# Nanobody mutants against a Desulfonatronospira anti-sigma factor antagonist

The target was an anti-sigma factor antagonist from Desulfonatronospira, possibly a single domain of it.

Target sequence: MERVHIEDKGNMLIVDISREMTMEIVDDLKKEFEDLFSRPWQVMALDLSGVAFMDSAGIGFVTALNNRSLQEGRKFCLLNPSEQVIKTLKLVNLWDLFATYPSLEEISRSLNLEQS

Starting nanobody, numbered sequentially along the chain: QVQLVESGGGLVQTGGSLRLSCAASGRTVILLGMGWFRQAPGKEREFVSSIGVIDGRTFYANSVKGRFTISRDNAKNTVYLQMNSLKAEDTAVYYCAASSGWDDDYTGEGSYDYWGQGTQVTVSS

Predicted structure:
Amino acid sequence: MERVHIEDKGNMLIVDISREMTMEIVDDLKKEFEDLFSRPWQVMALDLSGVAFMDSAGIGFVTALNNRSLQEGRKFCLLNPSEQVIKTLKLVNLWDLFATYPSLEEISRSLNLEQS
Amino acid sequence: QVQLVESGGGLVQTGGSLRLSCAASGRTVILLGMGWFRQAPGKEREFVSSIGVIDGRTFYANSVKGRFTISRDNAKNTVYLQMNSLKAEDTAVYYCAASSGWDDDYTGEGSYDYWGQGTQVTVSS
């Protein structure tokens, strides 16, 4: 799907969403992500650098991804969210929910420390 | 995990009112929907009302529209069901439910992954 680019590194699944996260596309994203949750990754990194805007459906969807990852004993993080997305998450008091990193290197470093 | 505790049930006469409360505690995930279901003796559990946490949208079964009102107190992490103009057919065990997933309306039982123990509502003549 052109809206979602997937880079499967085995233990880490990097998912790049290059469009707005709004009600219009959330149903399509749900179907895509059901397949992704069937895979044996331990960390999902949702790359939000290309996402300029999220409405309540987008916020709910990302929050649900975080919830599901925790319930399945997996890790979920945001990669490089835009300033506008950060402001939106802070406005609804959900920013502190998410582990957020500026780069893949920082994700890998954090995972090694948690395993120690 | 999430624990849901209902309160406010009891015995009331036809035409009366009750207010049910459901408090959520012990969370490691963010609840995205909350709702009420009920089960009368010998019947299947049925949807009563739901509320979306992020968008605030509310939904009602046709049998309770105009009589019941769902609301939520974000600060207390509590959902309420105000039940007015009660009828004998409203007699049931009322269950609070909560969802950690995203759904458009939270009207199906399959949308919910946390359930309370239930509180009895009895409407007598």

Every structure and outcome here was computed, and none was measured in a laboratory.

## 1. W102I

The W102I mutant looked like a large step backward in predicted binding. Binder Trp102, in CDR3, had rested against target Lys30, Ala57 and Gly60, with a backbone hydrogen bond to Lys30. With isoleucine, no reliable complex emerged. A small, branched side chain probably could not replace the broad ring.

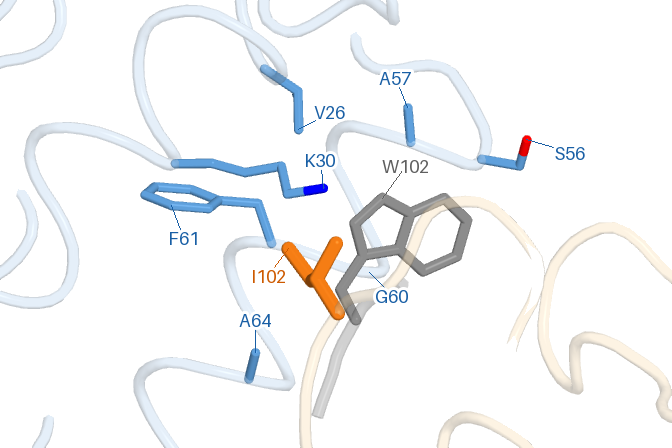
W102I near target Lys30, Ala57 and Gly60, with the old side chain gray, the new one orange and target residues blue. Each close-up shows one of several predicted models, with close polar atoms joined by dashes; only those that persist from model to model count as bonds in the text.

## 2. I54M

Compared with the current lead, still the starting design, I54M was flat for computed binding. In CDR2, binder Ile54 had touched target Ser56 and Ile59, whereas methionine reached target Leu94 instead. One nonpolar contact apparently made up for another, and isoleucine stayed.

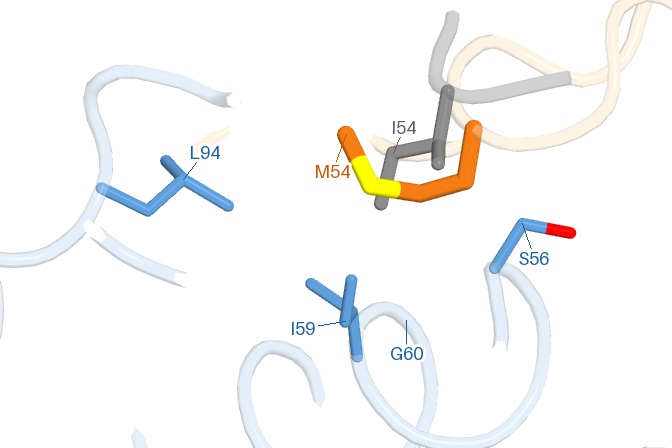
I54M with target Ser56, Ile59 and Leu94.

## 3. G52D+G108S

G52D+G108S produced tighter predicted binding and became the current lead. Neither binder position, 52 in CDR2 or 108 in CDR3, made steady contact with the target before or after. Elsewhere, binder Asp55 gained a hydrogen bond to target Ser56. Replacing flexible glycines may have settled the loops, but neither mutation could be credited alone.

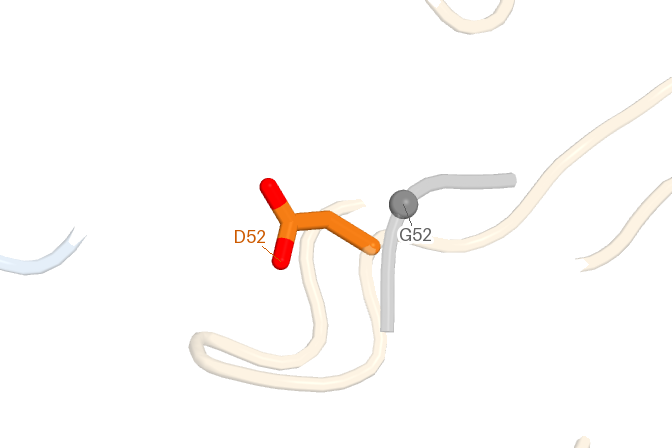
G52D, with no target residue close enough to be drawn.

## 4. W102F

W102F reduced predicted binding relative to the current lead. In that lead, binder Trp102 lay against target Lys30, Phe33, Glu34, Phe37, Phe61, Ala64 and Leu65, a largely hydrophobic patch. Phenylalanine kept Lys30 and Phe61 but otherwise shifted to target Val26, Ala57 and Gly60, and the backbone hydrogen bond to Lys30 disappeared. The smaller ring may have suited the patch less well.

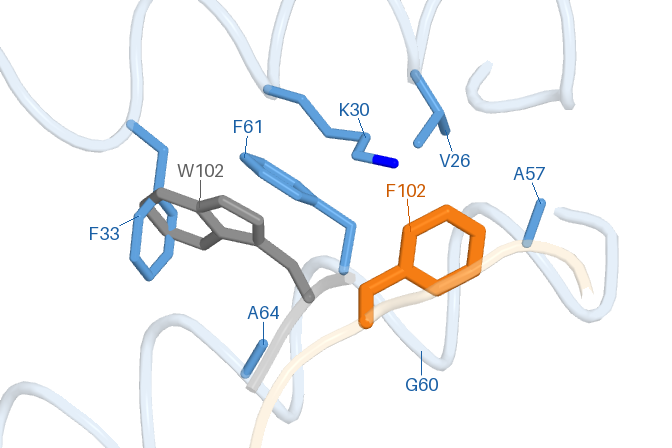
W102F among target Val26, Lys30, Phe33 and Phe61.

## 5. W102Y

The W102Y mutant looked like a wash in the prediction and was not kept. Binder Tyr102 touched target Val26, Lys30, Ala57 and Gly60, giving up much the same contacts as phenylalanine, including the hydrogen bond. Those losses alone therefore could not explain the phenylalanine result, and the contacts did not show why tyrosine fared better.

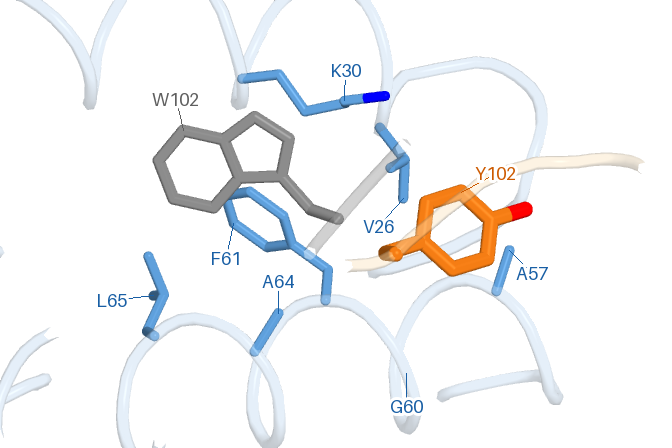
W102Y near target Val26, Lys30, Ala57 and Gly60.

## 6. I30M

Set against the current lead, I30M was positive for computed binding and was carried forward. In CDR1, binder Ile30 had touched target Thr63 and Leu97, with a backbone hydrogen bond to Asn67. Methionine preserved all of these and added target Leu94. Its flexible, nonpolar side chain plausibly fitted the two leucines more comfortably.

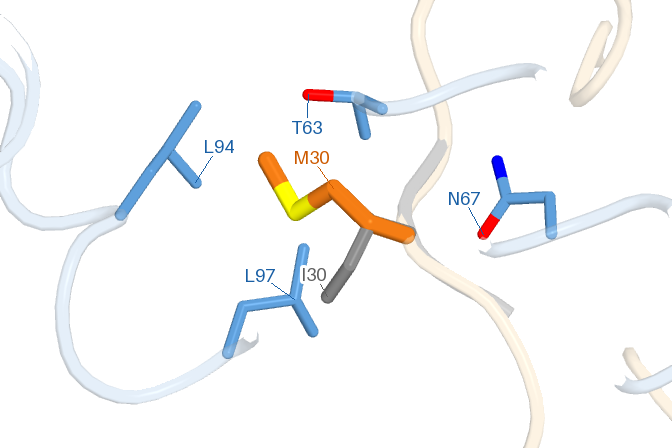
I30M with target Thr63, Asn67, Leu94 and Leu97.

## 7. S100Y

S100Y gave weaker predicted binding than the current lead. Binder Ser100, in CDR3, had made a backbone hydrogen bond to target Asn67 and another hydrogen bond to Gln71. Tyrosine kept the first and lay against target Asn67, Arg68 and Gln71, but lost the second. Binder Trp102 also gained a hydrogen bond to target Glu34 while losing its packing against Lys30. The added bulk seemed a poor exchange for serine's compact polar fit.

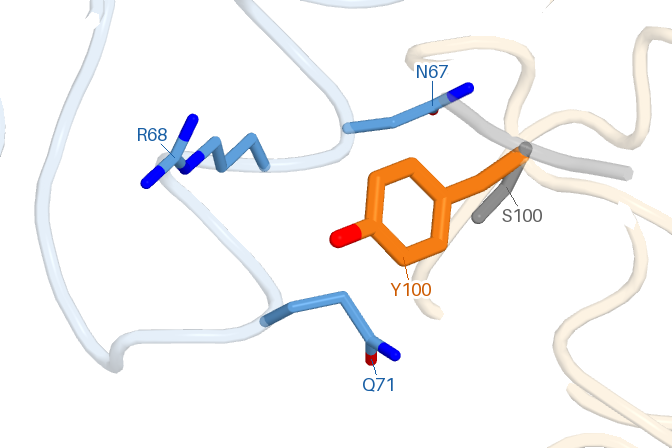
S100Y beside target Asn67, Arg68 and Gln71.

## 8. D55E+S100D

D55E+S100D sharply reduced predicted binding. Binder Glu55 kept the hydrogen bond to target Ser56, and binder Asp100 kept those to Asn67 and Gln71, so the local contacts did not explain the drop. However, binder Trp102 moved from target Phe33, Phe37 and Ala64 toward Ala57 and Gly60. Either the longer side chain at 55 or the new charge at 100 may have disturbed its seating.

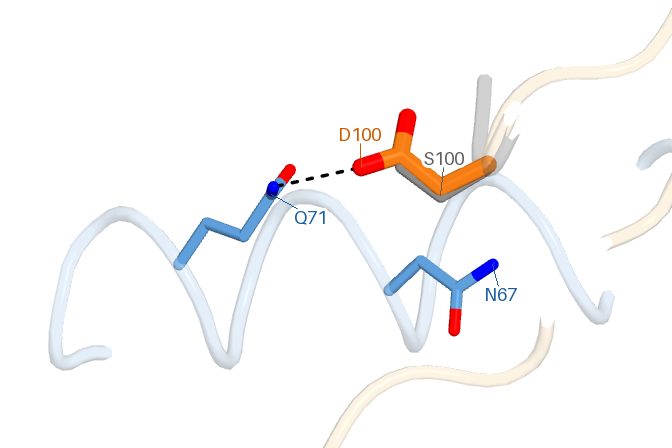
S100D with target Asn67 and Gln71.

## 9. V29S+Y114E

The V29S+Y114E mutant looked like a major setback for predicted binding. Binder Val29, in CDR1, had leaned on target Asn67 and Gln71, while binder Tyr114, in CDR3, had hydrogen-bonded to Gln71. The mutant could not be placed with confidence. Losing valine's nonpolar surface or introducing a charge near Gln71 could each have been responsible.

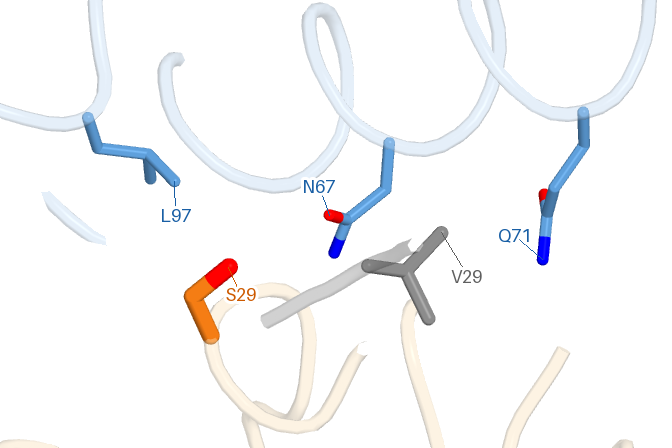
V29S laid onto the earlier design's pose, near target Asn67, Gln71 and Leu97.

## 10. M30V+Y114A

For M30V+Y114A, computed binding was about level with the current lead, which stayed in place. Binder Val30 retained methionine's contacts with target Thr63, Leu94 and Leu97 and the backbone bond to Asn67. Binder Ala114 lost the hydrogen bond to target Gln71, and binder Asp104 came close to the like-charged target Asp27. Tyr114 thus appeared dispensable, at least alongside Val30, and side-chain length alone did not explain the results at binder position 30.

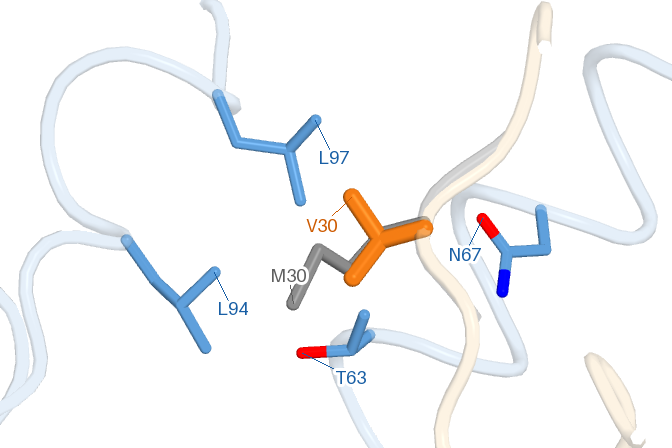
M30V with target Thr63, Asn67, Leu94 and Leu97.

## 11. L32Y

L32Y produced far weaker predicted binding. Binder Leu32, in CDR1, had sat against target Thr63 and Ala64, and tyrosine left no dependable binding arrangement. Such small target side chains let a partner approach the helix closely, so a large, rigid ring probably lacked room.

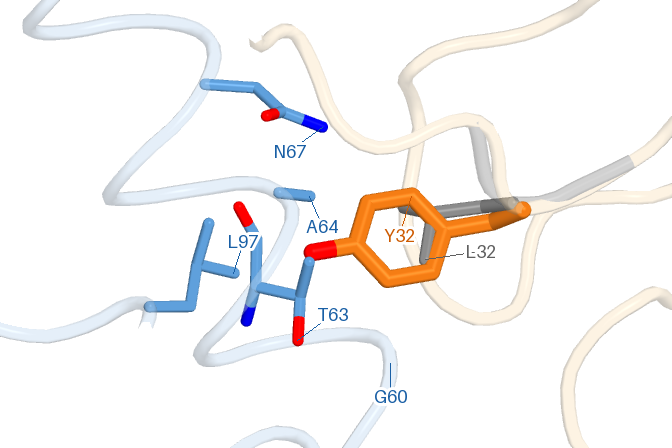
L32Y laid onto the earlier design's pose, near target Gly60, Thr63 and Ala64.

## 12. S100R+D113S

S100R+D113S greatly reduced predicted binding. Binder Ser100 had bonded to target Asn67 and Gln71, whereas binder Asp113, in CDR3, had only grazed Gln71. No convincing complex remained. Arginine may have crowded the site or been repelled by target Arg68, although its effect was not separated from that of D113S.

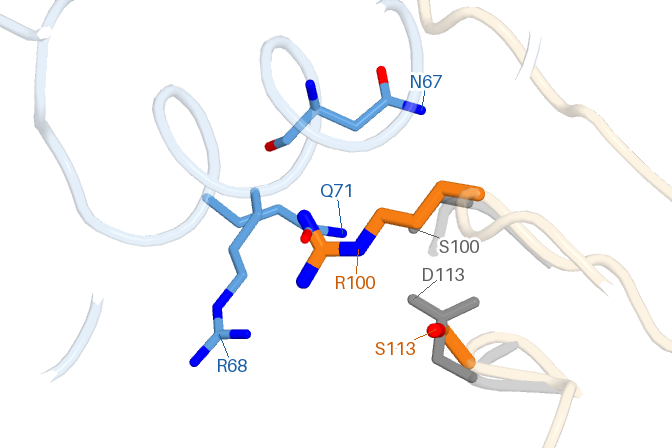
S100R+D113S laid onto the earlier design's pose, beside target Asn67, Arg68 and Gln71.

## 13. W102K

The W102K mutant looked much worse than the current lead in the prediction. Binder Trp102 had covered the hydrophobic patch around target Phe33, Phe37 and Phe61, also touching Lys30 and Arg68. With lysine, the nanobody had no trustworthy placement. A narrow, positive side chain was presumably ill suited to a greasy surface bordered by positive charges.

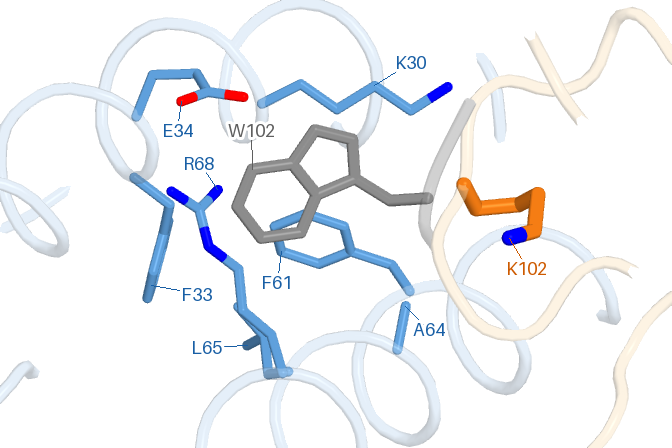
W102K laid onto the earlier design's pose, among target Lys30, Phe33, Phe61 and Arg68.

## 14. T28G+L32M

Against the current lead, T28G+L32M was strongly negative for computed binding. Binder position 28, in CDR1, only brushed target Leu70 with either residue. Binder Met32 kept target Thr63 and Ala64 and added Gly60, and binder Asp113 gained a hydrogen bond to target Gln71. Yet binder Trp102 lost target Phe33, Phe37 and its backbone bond to Lys30. A looser CDR1 or the longer methionine may have displaced it.

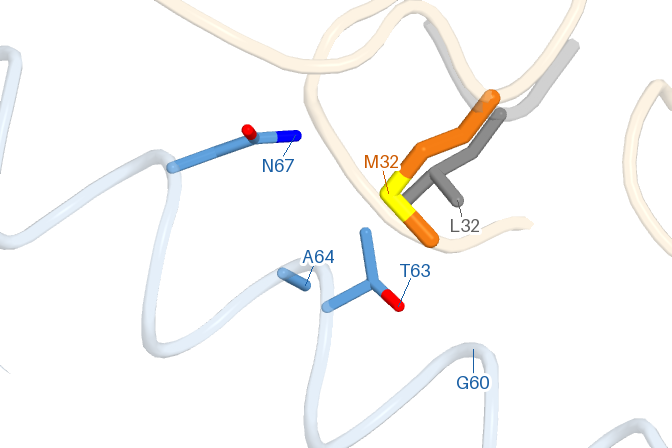
L32M with target Gly60, Thr63 and Ala64.

## 15. V29Q+L32M

V29Q+L32M produced much weaker predicted binding. Binder Val29 had contacted target Asn67 and Gln71, and binder Leu32 had contacted Thr63 and Ala64, but the mutant yielded no credible complex. Both mutants containing L32M fared badly, which cast suspicion on methionine there, although it was never tried alone.

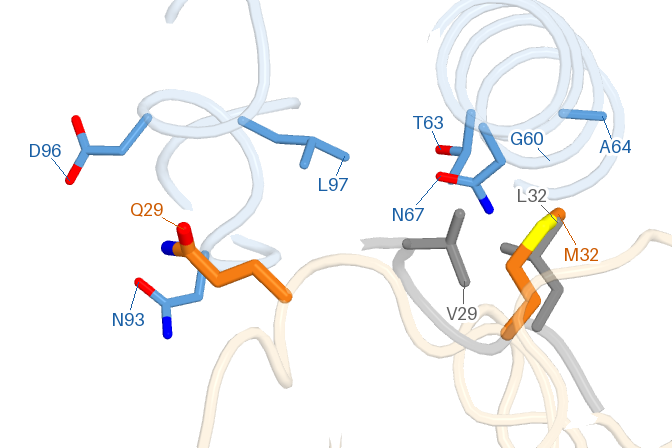
V29Q+L32M near target Thr63, Ala64, Asn67 and Leu97.

## The final design and the target's preferences

The best design was mutant 6, carrying I30M+G52D+G108S. It had a confidently modelled interface and far better predicted binding than the start.

Final sequence: QVQLVESGGGLVQTGGSLRLSCAASGRTVMLLGMGWFRQAPGKEREFVSSIDVIDGRTFYANSVKGRFTISRDNAKNTVYLQMNSLKAEDTAVYYCAASSGWDDDYTSEGSYDYWGQGTQVTVSS

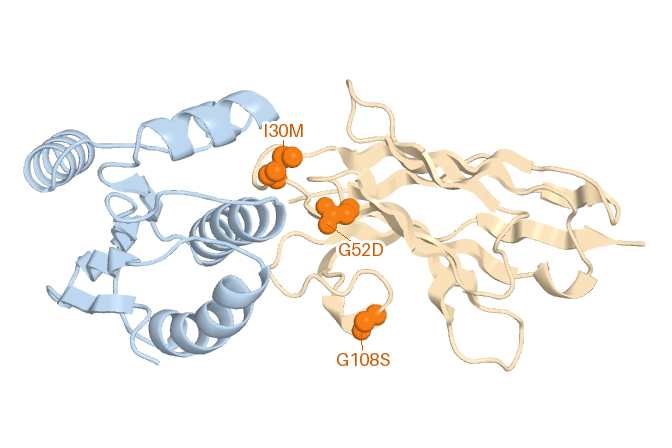
The final complex, with the target pale blue, the binder pale orange and side chains that differ from the start as orange spheres.

The predictions favored a large aromatic residue at binder position 102, where tryptophan covered target Phe33, Phe37, Phe61 and their neighbors. Tyrosine was comparable, phenylalanine worse, and isoleucine and lysine far worse. In CDR1, they favored nonpolar side chains: Met30 against target Leu94 and Leu97, Leu32 against Thr63 and Ala64, and Val29 against Asn67 and Gln71, though Val29 was never changed alone.

Small, neutral Ser100 suited target Asn67 and Gln71. Binder Asp55 bonded to target Ser56, and binder Asp104 formed a salt bridge with target Lys30 in the final model. Binder Asp52 and Ser108 helped as a pair without steady target contact, while binder positions 54 and 114 appeared more forgiving.

The predictions argued against bulk at binder positions 32 and 100 and, less directly, against charge at 100 or polar residues at 29. Extra contacts did not rescue mutants that also unsettled Trp102.